# A minibinder against UPF0102 protein DRG36_06270

The binder covers a mixed surface on the bacterial UPF0102 protein DRG36_06270. Leucines from strands and loops form a hydrophobic patch, bordered by lysines, arginines and acidic residues. The 81-residue minibinder lays its third and fourth helices across it.

Target sequence: MREGRKELGFTGEELAVKYLRKRGYKILERNYRCPLGEIDAVALKDGFLVFVEIKTRRTSLFGPPQEAVDARKRKKLKHLALHYLSEKRLGERLPLRFDVVAVDLSRGEPSVELIPDAFET

Starting binder: GDRELFEALARFIRRFFREYGLEGEEEGVEVFRRAFERNPKNPLLAFDALMEFMSERGMEEYFEQFFEEFVEAIDEFEASQ

Modelled complex:
């Protein structure tokens, strides 16, 4: 039996991806890894190439998930996005966007909040 | 130029639909063509329109592979210029 099993049988990532698909996001890649770090999801939405950070809170001990995004994290995500574009040979032809999906599993009903364009242009 | 890029990407789209047995090849290429003509300098906008067409037909399971091969098709075209 796995410890820490979610009450709803889904991971925070699975809930976030399901939510994004319902909102018209076309998921291109999940869990991209490189030496600089990780990108939780890459998608197309409204003509943007969207880099998605998924934050999950399982207990009320740590506050809302969106509070964990700070200036260093934003800069790191921008560097990761540039690395992704270089590796895929896409260049900087597309407008880029950074979205956050906050998943709160600390209550009886899970809640998902999408924060589009969470980083300034 | 733009016409040559379109033709290369259209050939890729047709190959992908055939390889994976996807229905709607000609309609999909037409969706791509119309979107490409509106914004020929940004083919990812046309690609986005095509993925919307595919989503309406329940083809989301192919999106990651389709994007990977789309990126390869662009790279091959640019290497040939």
């Amino acid at each position: 039996m796995r410890e820490g099993r979610k009450e709803l049988g889904f991971t925070g990532e699975e809930l976030a991806v399901k939510y994004l698909r319902k909102r018209g996001y076309k998921i291109l890649e999940r869990n991209y890894r490189c030496p600089l770090g990780e990108i939780d999801a890459v998608a197309l939405k409204d003509g943007f190439l969207v880099f998605v950070e998924i934050k999950t809170r399982r207990t009320s001990l740590f506050g809302p998930p969106q509070e964990a995004v700070d200036a260093r994290k934003r800069k790191k995500l921008k560097h990761l996005a540039l690395h992704y574009l270089s590796e895929k040979r896409l260049g900087e032809r597309l407008p880029l966007r950074f979205d956050v999906v906050a998943v709160d599993l600390s209550r009886g009903e899970p809640s998902v909040e999408l924060i589009p364009d969470a980083f300034e242009t | 130029g733009d016409r040559e890029l379109f033709e290369a990407l259209a050939r890729f789209i047709r190959r992908f639909f055939r390889e994976y047995g996807l229905e709607g090849e000609e309609e999909g290429v037409e969706v791509f063509r119309r979107a490409f003509e509106r914004n020929p300098k940004n083919p990812l906008l046309a690609f986005d329109a095509l993925m919307e067409f595919m989503s309406e037909r329940g083809m989301e399971e192919y999106f990651e592979q389709f994007f990977e091969e789309f990126v390869e098709a662009i790279d091959e075209f640019e290497a040939s210029q």

All structures and outcomes here are computed, and none is measured. Each variant is built on the current lead, the best design so far, and compared with it.

## Around target Lys26 and the strand leucines

Q: What does leucine in place of the binder's Phe63, in helix 4, do?

A: Predicted binding is weaker. Phe63 rests against target Lys26, and the variant cannot be placed reliably on the target. A flat ring may cover the hydrocarbon stem of that lysine better than leucine does. Phe63 stays.

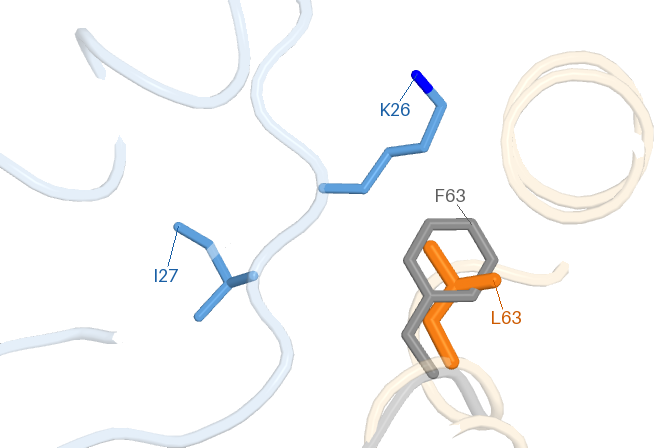
Leucine in place of Phe63, overlaid on the earlier pose by target Lys26 and Ile27, with the old side chain gray, the new one orange and target residues blue. Only one of the repeated predictions is pictured each time, with dashes for its possible hydrogen bonds; only those that persist from model to model count as bonds in the text.

Q: What about valine in place of Leu44 and leucine in place of Asp48, both in helix 3?

A: The pair is expected to hurt and is dropped. Binder Leu44 touches target Leu94, while Asp48 forms a salt bridge with target Lys26, touches target Leu44 and hydrogen-bonds to the target's Gly47 backbone. The variant has no dependable binding position. Leucine cannot supply those polar bonds, though either substitution could be responsible.

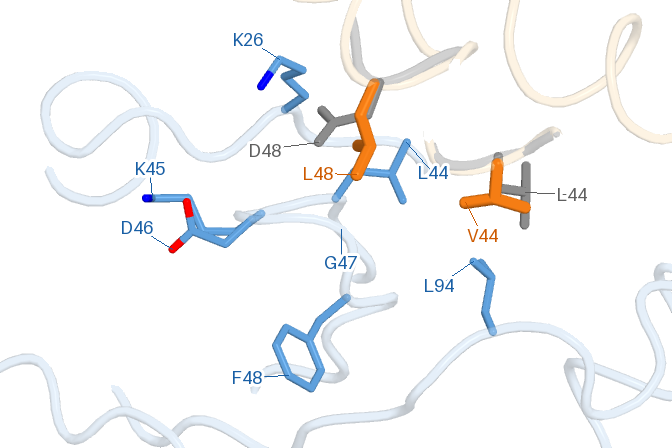
Valine in place of Leu44 and leucine in place of Asp48, overlaid on the earlier pose by target Lys26, Gly47 and Leu94.

Q: How does tyrosine in place of Asp48 fare?

A: It weakens predicted binding, and the binder's placement becomes uncertain. Tyrosine can hydrogen-bond, but it is bulky and lacks the charge to pair with target Lys26, which may explain the loss. Asp48 remains.

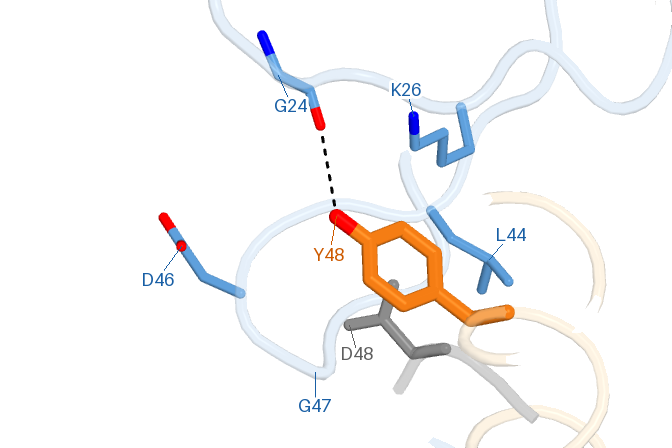
Tyrosine in place of Asp48, near target Lys26, Asp46 and Gly47.

Q: And glutamine in place of Asp48, with leucine in place of Phe67 in helix 4?

A: Predicted binding is weaker, so neither is kept. No clear arrangement emerges. Glutamine removes the charge facing target Lys26, and leucine removes the ring lying on target Leu28, but their effects cannot be separated.

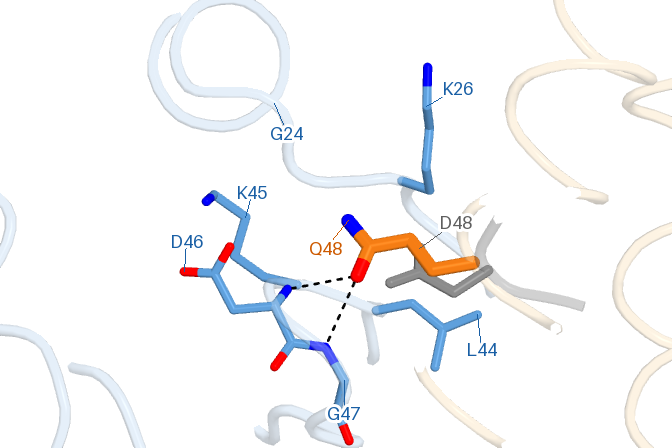
Glutamine in place of Asp48, near target Lys26, Leu44 and Gly47.

Q: What happens with isoleucine in place of Leu44?

A: Predicted binding is about the same. Where leucine touches target Leu94, isoleucine also reaches target Leu44 and Leu90, and binder Phe67 picks up Leu90 too. The wider hydrophobic contact brings no evident benefit, and the starting design remains the current lead.

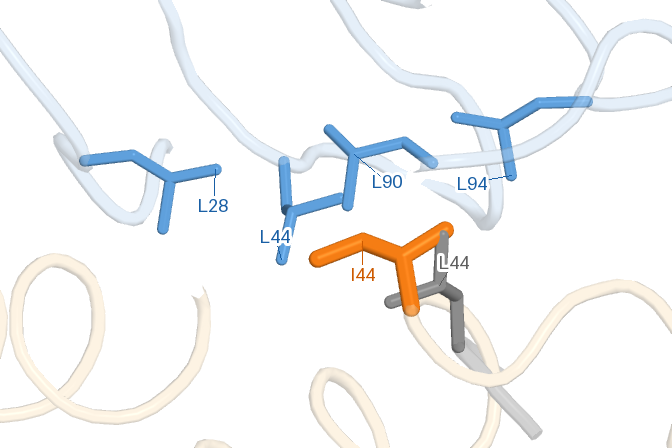
Isoleucine in place of binder Leu44, among target Leu28, Leu44, Leu90 and Leu94.

Q: What is the effect of valine in place of Phe67?

A: It is expected to hurt, and Phe67 stays. The modelled complex is unreliable. Valine is probably too short to cover target Leu28 as the ring does, and its branching near the backbone is less suited to a helix.

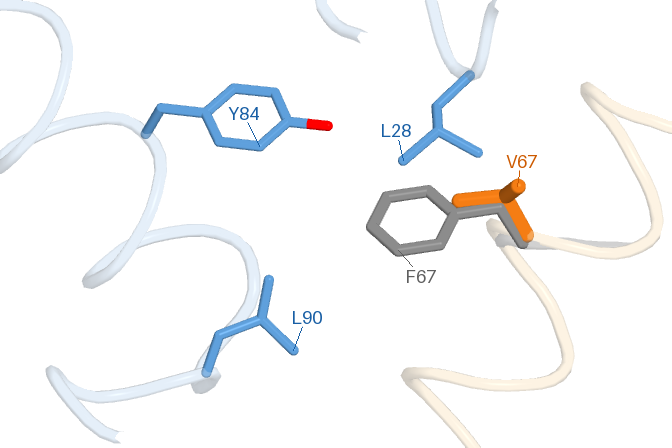
Valine in place of Phe67, overlaid on the earlier pose by target Leu28, Tyr84 and Leu90.

## From the target's Arg93 loop across to Lys26

Q: What follows from phenylalanine in place of Leu44, with isoleucine in place of Glu68 in helix 4?

A: Predicted binding is stronger, and this variant becomes the current lead. Phe44 keeps the contact with target Leu94 and adds Arg93, whose long side chain can lie along a ring. Glu68 has no consistent partner, whereas Ile68 grazes target Lys88 and Leu90.

The binder also shifts. Its Glu64 gains a salt bridge to target Lys88, while its Asp48, Met51 and Val71 lose contact with target Leu44, Leu28 and Lys88, respectively. Binder Asp48 and Glu64 also approach like charges, target Asp46 and Glu29. This variant alone cannot show which substitution brings the gain.

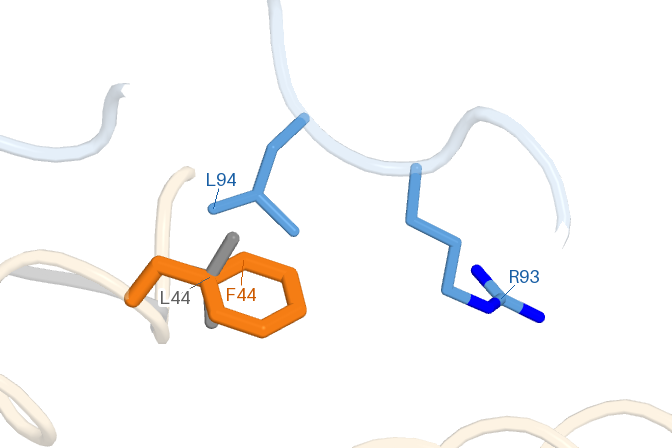
Phenylalanine in place of Leu44 by target Arg93 and Leu94, with the old binder overlaid on the new pose.

Q: How does lysine in place of Phe63 compare?

A: Predicted binding is much weaker, with no trustworthy placement. The substitution removes the ring on target Lys26 and probably sets one positive charge against another. Phe63 is retained.

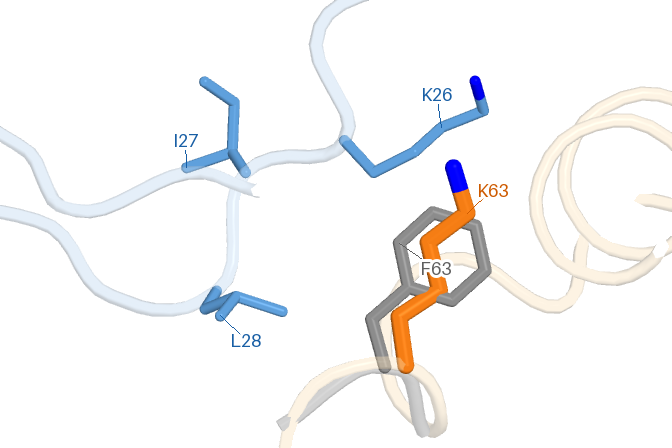
Lysine in place of Phe63, overlaid on the earlier pose by target Lys26, Ile27 and Leu28.

Q: What does tryptophan in place of Phe67 do?

A: It is expected to hurt and is not kept. Phe67 now nestles among target Leu28, Leu49, Leu90 and Leu94. The variant's position is unresolved, but the larger ring system may fit this leucine cluster poorly.

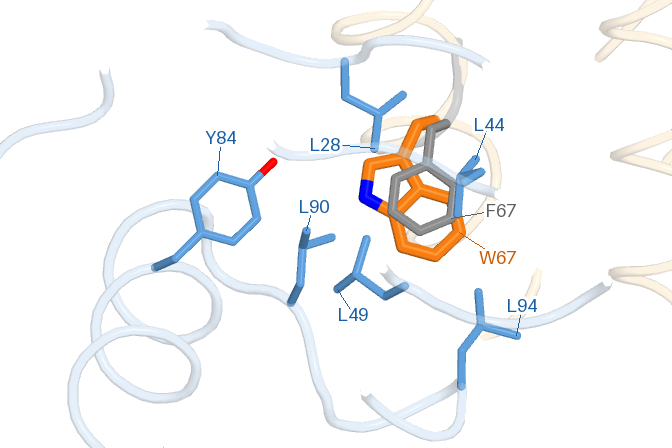
Tryptophan in place of Phe67, among target Leu28, Leu49, Leu90 and Leu94.

Q: What about valine in place of Leu45 in helix 3, with tyrosine in place of Asp75 in helix 4?

A: Together they make predicted binding far weaker, and both are discarded. In the current lead, Leu45 leans on target Asp46 and Asp75 forms a salt bridge with target Arg93. The variant settles into no convincing position. The shorter side chain, the lost charge or both could be the cause.

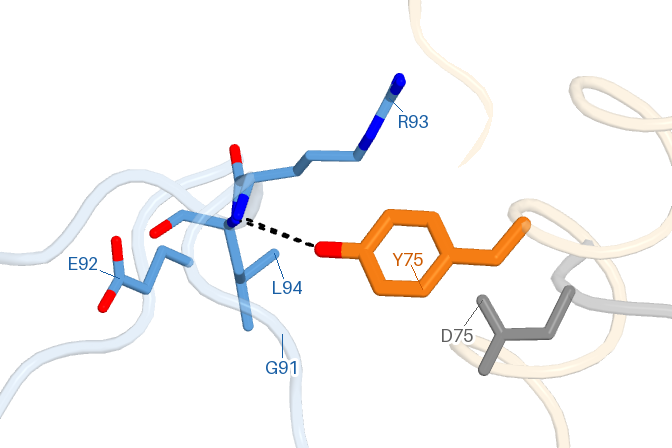
Tyrosine in place of Asp75, near target Glu92, Arg93 and Leu94.

Q: What happens with serine in place of Glu52, in helix 3?

A: It is expected to help, and Ser52 joins the current lead. Glutamate's packing and salt bridge with target Lys26 give way to a hydrogen bond to the same lysine. That exchange does not obviously explain the gain. With binder Asp48 nearby, a small neutral partner may be all the lysine needs here.

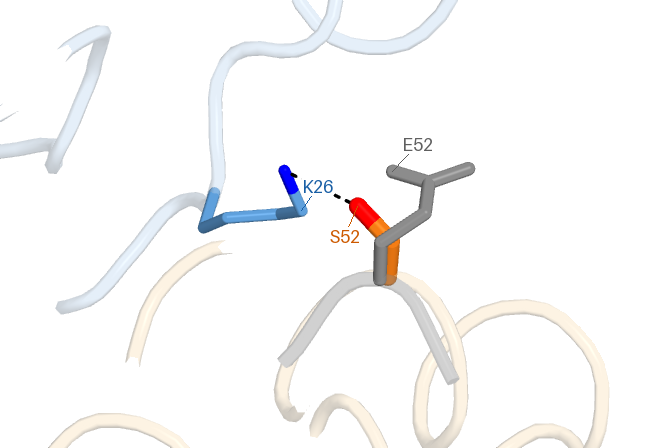
Serine in place of Glu52, beside target Lys26.

## The leucine patch and the target's Asp46 loop

Q: How does leucine in place of Phe44, a return to the starting residue, fare?

A: Predicted binding is weaker. Leucine meets target Gly47 and Pro95 instead of Arg93 and Leu94. Binder Leu45 gains contact with target Gly47, and target Leu44 gains binder Asp48 but loses Phe67. The ring appears useful in this setting, and Phe44 stays.

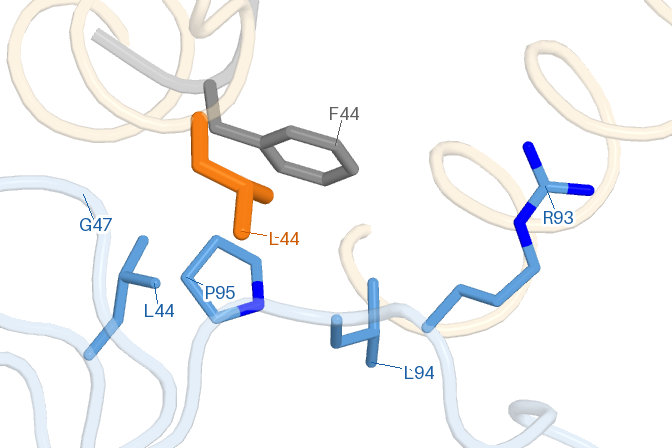
Leucine in place of Phe44, near target Gly47, Arg93, Leu94 and Pro95.

Q: And tryptophan in place of Phe67, with aspartate in place of Glu78, both in helix 4?

A: The combination is expected to hurt and is left behind. Trp67 touches and hydrogen-bonds to target Tyr84 but gives up target Leu44 and Leu94. The shorter Asp78 loses glutamate's salt bridge to target Arg93. Binder Met51 moves from target Leu44 to Leu28, Asp75 pairs with target Arg89, and Glu64 loses its packing on target Glu29 and its bridge to Lys88. The new bonds apparently fail to offset the losses.

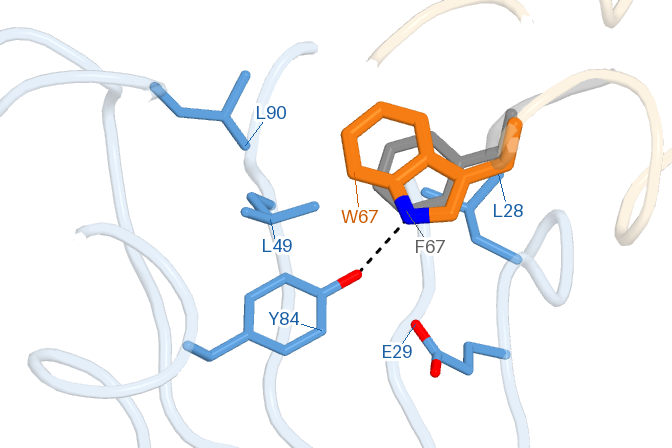
Tryptophan in place of Phe67 by target Leu28, Tyr84 and Leu90, with the old binder overlaid on the new pose.

Q: What comes of glycine in place of Phe63 and tryptophan in place of its neighbor Glu64?

A: Predicted binding is far weaker, and the current lead stands. No reliable complex is modelled. Glycine leaves nothing to cover target Lys26 and may loosen helix 4. Glu64 lies against target Leu28 and Glu29 and has a salt bridge to Lys88, which tryptophan cannot form. Either loss could matter.

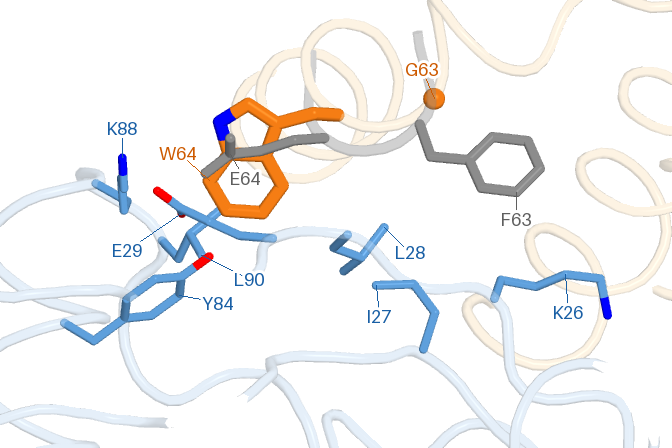
Glycine in place of Phe63 and tryptophan in place of Glu64, near target Lys26, Leu28, Glu29 and Lys88.

Q: What does threonine in place of Leu45 do?

A: It is expected to hurt greatly and is dropped. The binder's position becomes ill defined. Threonine is shorter, more polar and less favorable in a helix, so it may lose leucine's packing against target Asp46 or unsettle helix 3.

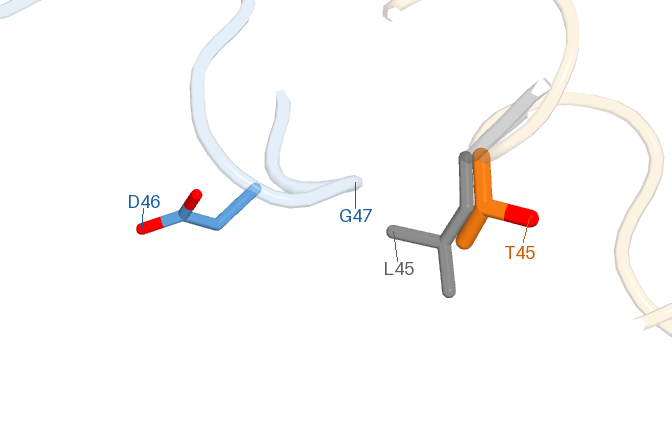
Threonine in place of Leu45, beside target Asp46 and Gly47.

Q: And tyrosine in place of Leu45?

A: Predicted binding is again much weaker, with no clear placement, so Leu45 remains. Since both smaller and larger replacements fare badly, the spot beside target Asp46 may call for leucine's particular shape. The modest contact alone does not explain so large an effect.

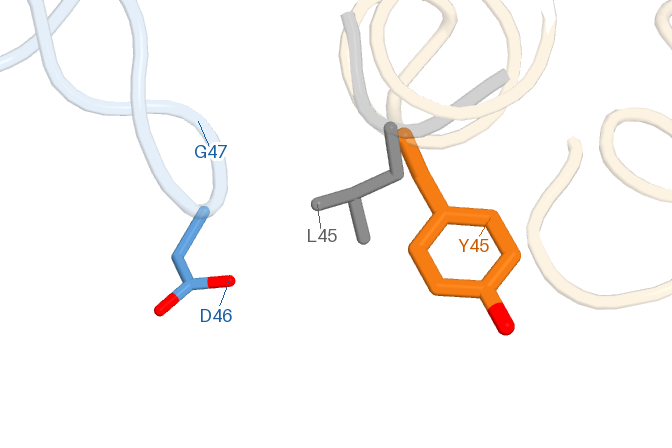
Tyrosine in place of Leu45, overlaid on the earlier pose by target Asp46 and Gly47.

## The basic border and target Leu44

Q: What about tyrosine in place of Met51 in helix 3, with aspartate in place of Glu78?

A: The pair makes predicted binding far weaker, and neither is kept. Flexible Met51 fits against target Lys26 and Leu44, where a rigid ring may crowd, and aspartate may fall short of Glu78's partner, target Arg93. With the variant's placement uncertain, both explanations are tentative.

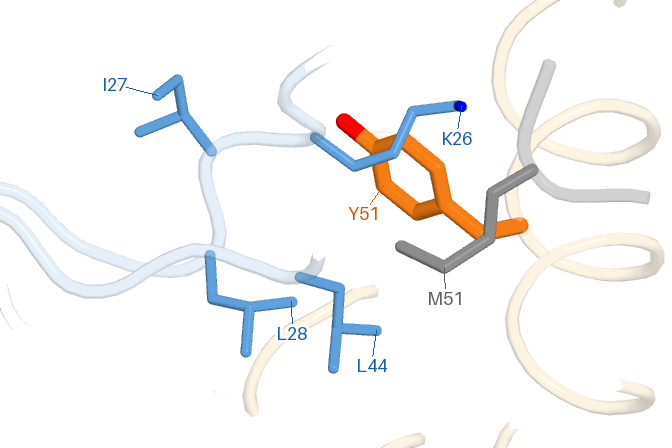
Tyrosine in place of Met51, near target Lys26, Leu28 and Leu44.

Q: How does arginine in place of Glu72, in helix 4, fare?

A: Predicted binding is stronger, and Arg72 is carried forward. Glu72 makes no lasting contact, and arginine only brushes target Lys88. These contacts do not explain the gain, especially as both side chains are positive.

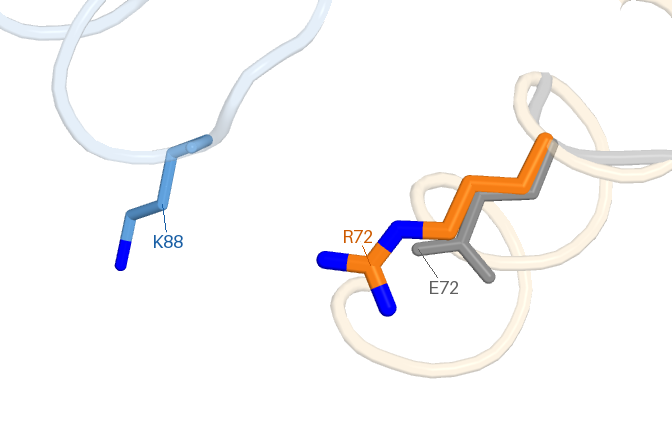
Arginine in place of Glu72, beside target Lys88.

Q: What happens with leucine in place of both Phe44 and Phe47, in helix 3?

A: The pair is expected to help, and both enter the current lead. Binder Leu44 trades target Arg93 and Leu94 for target Leu44, Gly47 and Pro95, while Leu47 keeps the ring's contact with target Leu44. Binder Leu45 adds target Gly47, and Asp48 gains target Leu44 and a hydrogen bond to the Asp46 backbone. Lost are the links from binder Glu64, Phe67 and Asp75 to target Tyr84, Leu94 and Arg93, respectively.

Leucine at position 44 alone weakens predicted binding in an earlier variant, so context seems to matter. A smaller residue at 47 may let helix 3 settle closer, but that substitution is never tried alone, and Arg72 is now present too.

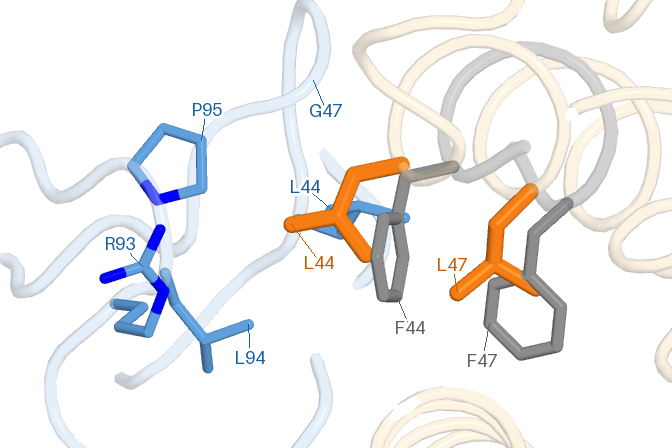
Leucine in place of Phe44 and Phe47, near target Leu44, Gly47, Leu94 and Pro95.

## The whole interface

This last variant is the best overall, with predicted binding far stronger than the start's and a confidently modelled interface. It differs from the start by Leu47, Ser52, Ile68 and Arg72.

Final binder: GDRELFEALARFIRRFFREYGLEGEEEGVEVFRRAFERNPKNPLLALDALMSFMSERGMEEYFEQFFIEFVRAIDEFEASQ

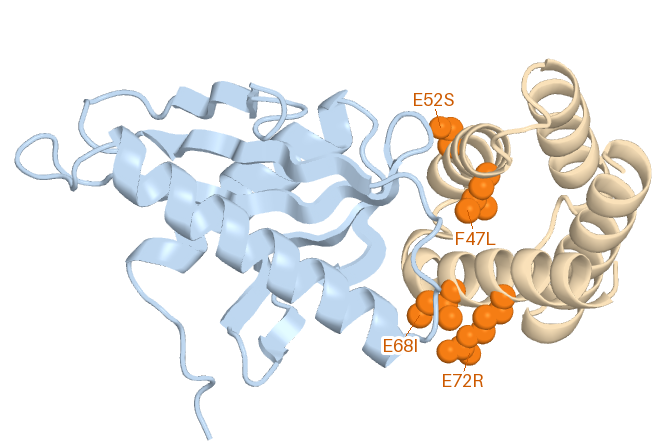
The final complex, with the target pale blue, the binder pale orange and side chains that differ from the start as orange spheres.

The predictions favor hydrophobic cover for the target's leucines: binder Phe67 on target Leu28 and Leu49, binder Ile68 and Val71 on target Leu90, and binder Leu44 and Leu47 together on target Leu44. Position 44 accepts several hydrophobic shapes, depending on its neighbors, while position 45 prefers leucine against the target's Asp46 loop.

Around target Lys26, they favor the binder's acidic Asp48, small polar Ser52, flexible Met51 and aromatic Phe63. At target Lys88, the best model has a salt bridge from binder Glu64 and a hydrogen bond from Arg72 to the lysine's backbone. The evidence for Met51 and Glu64 is less direct, since each is replaced only alongside another residue.

The predictions argue against removing the charge at binder position 48, losing the ring at 63, and making the side chain at 45 or 67 either smaller or larger.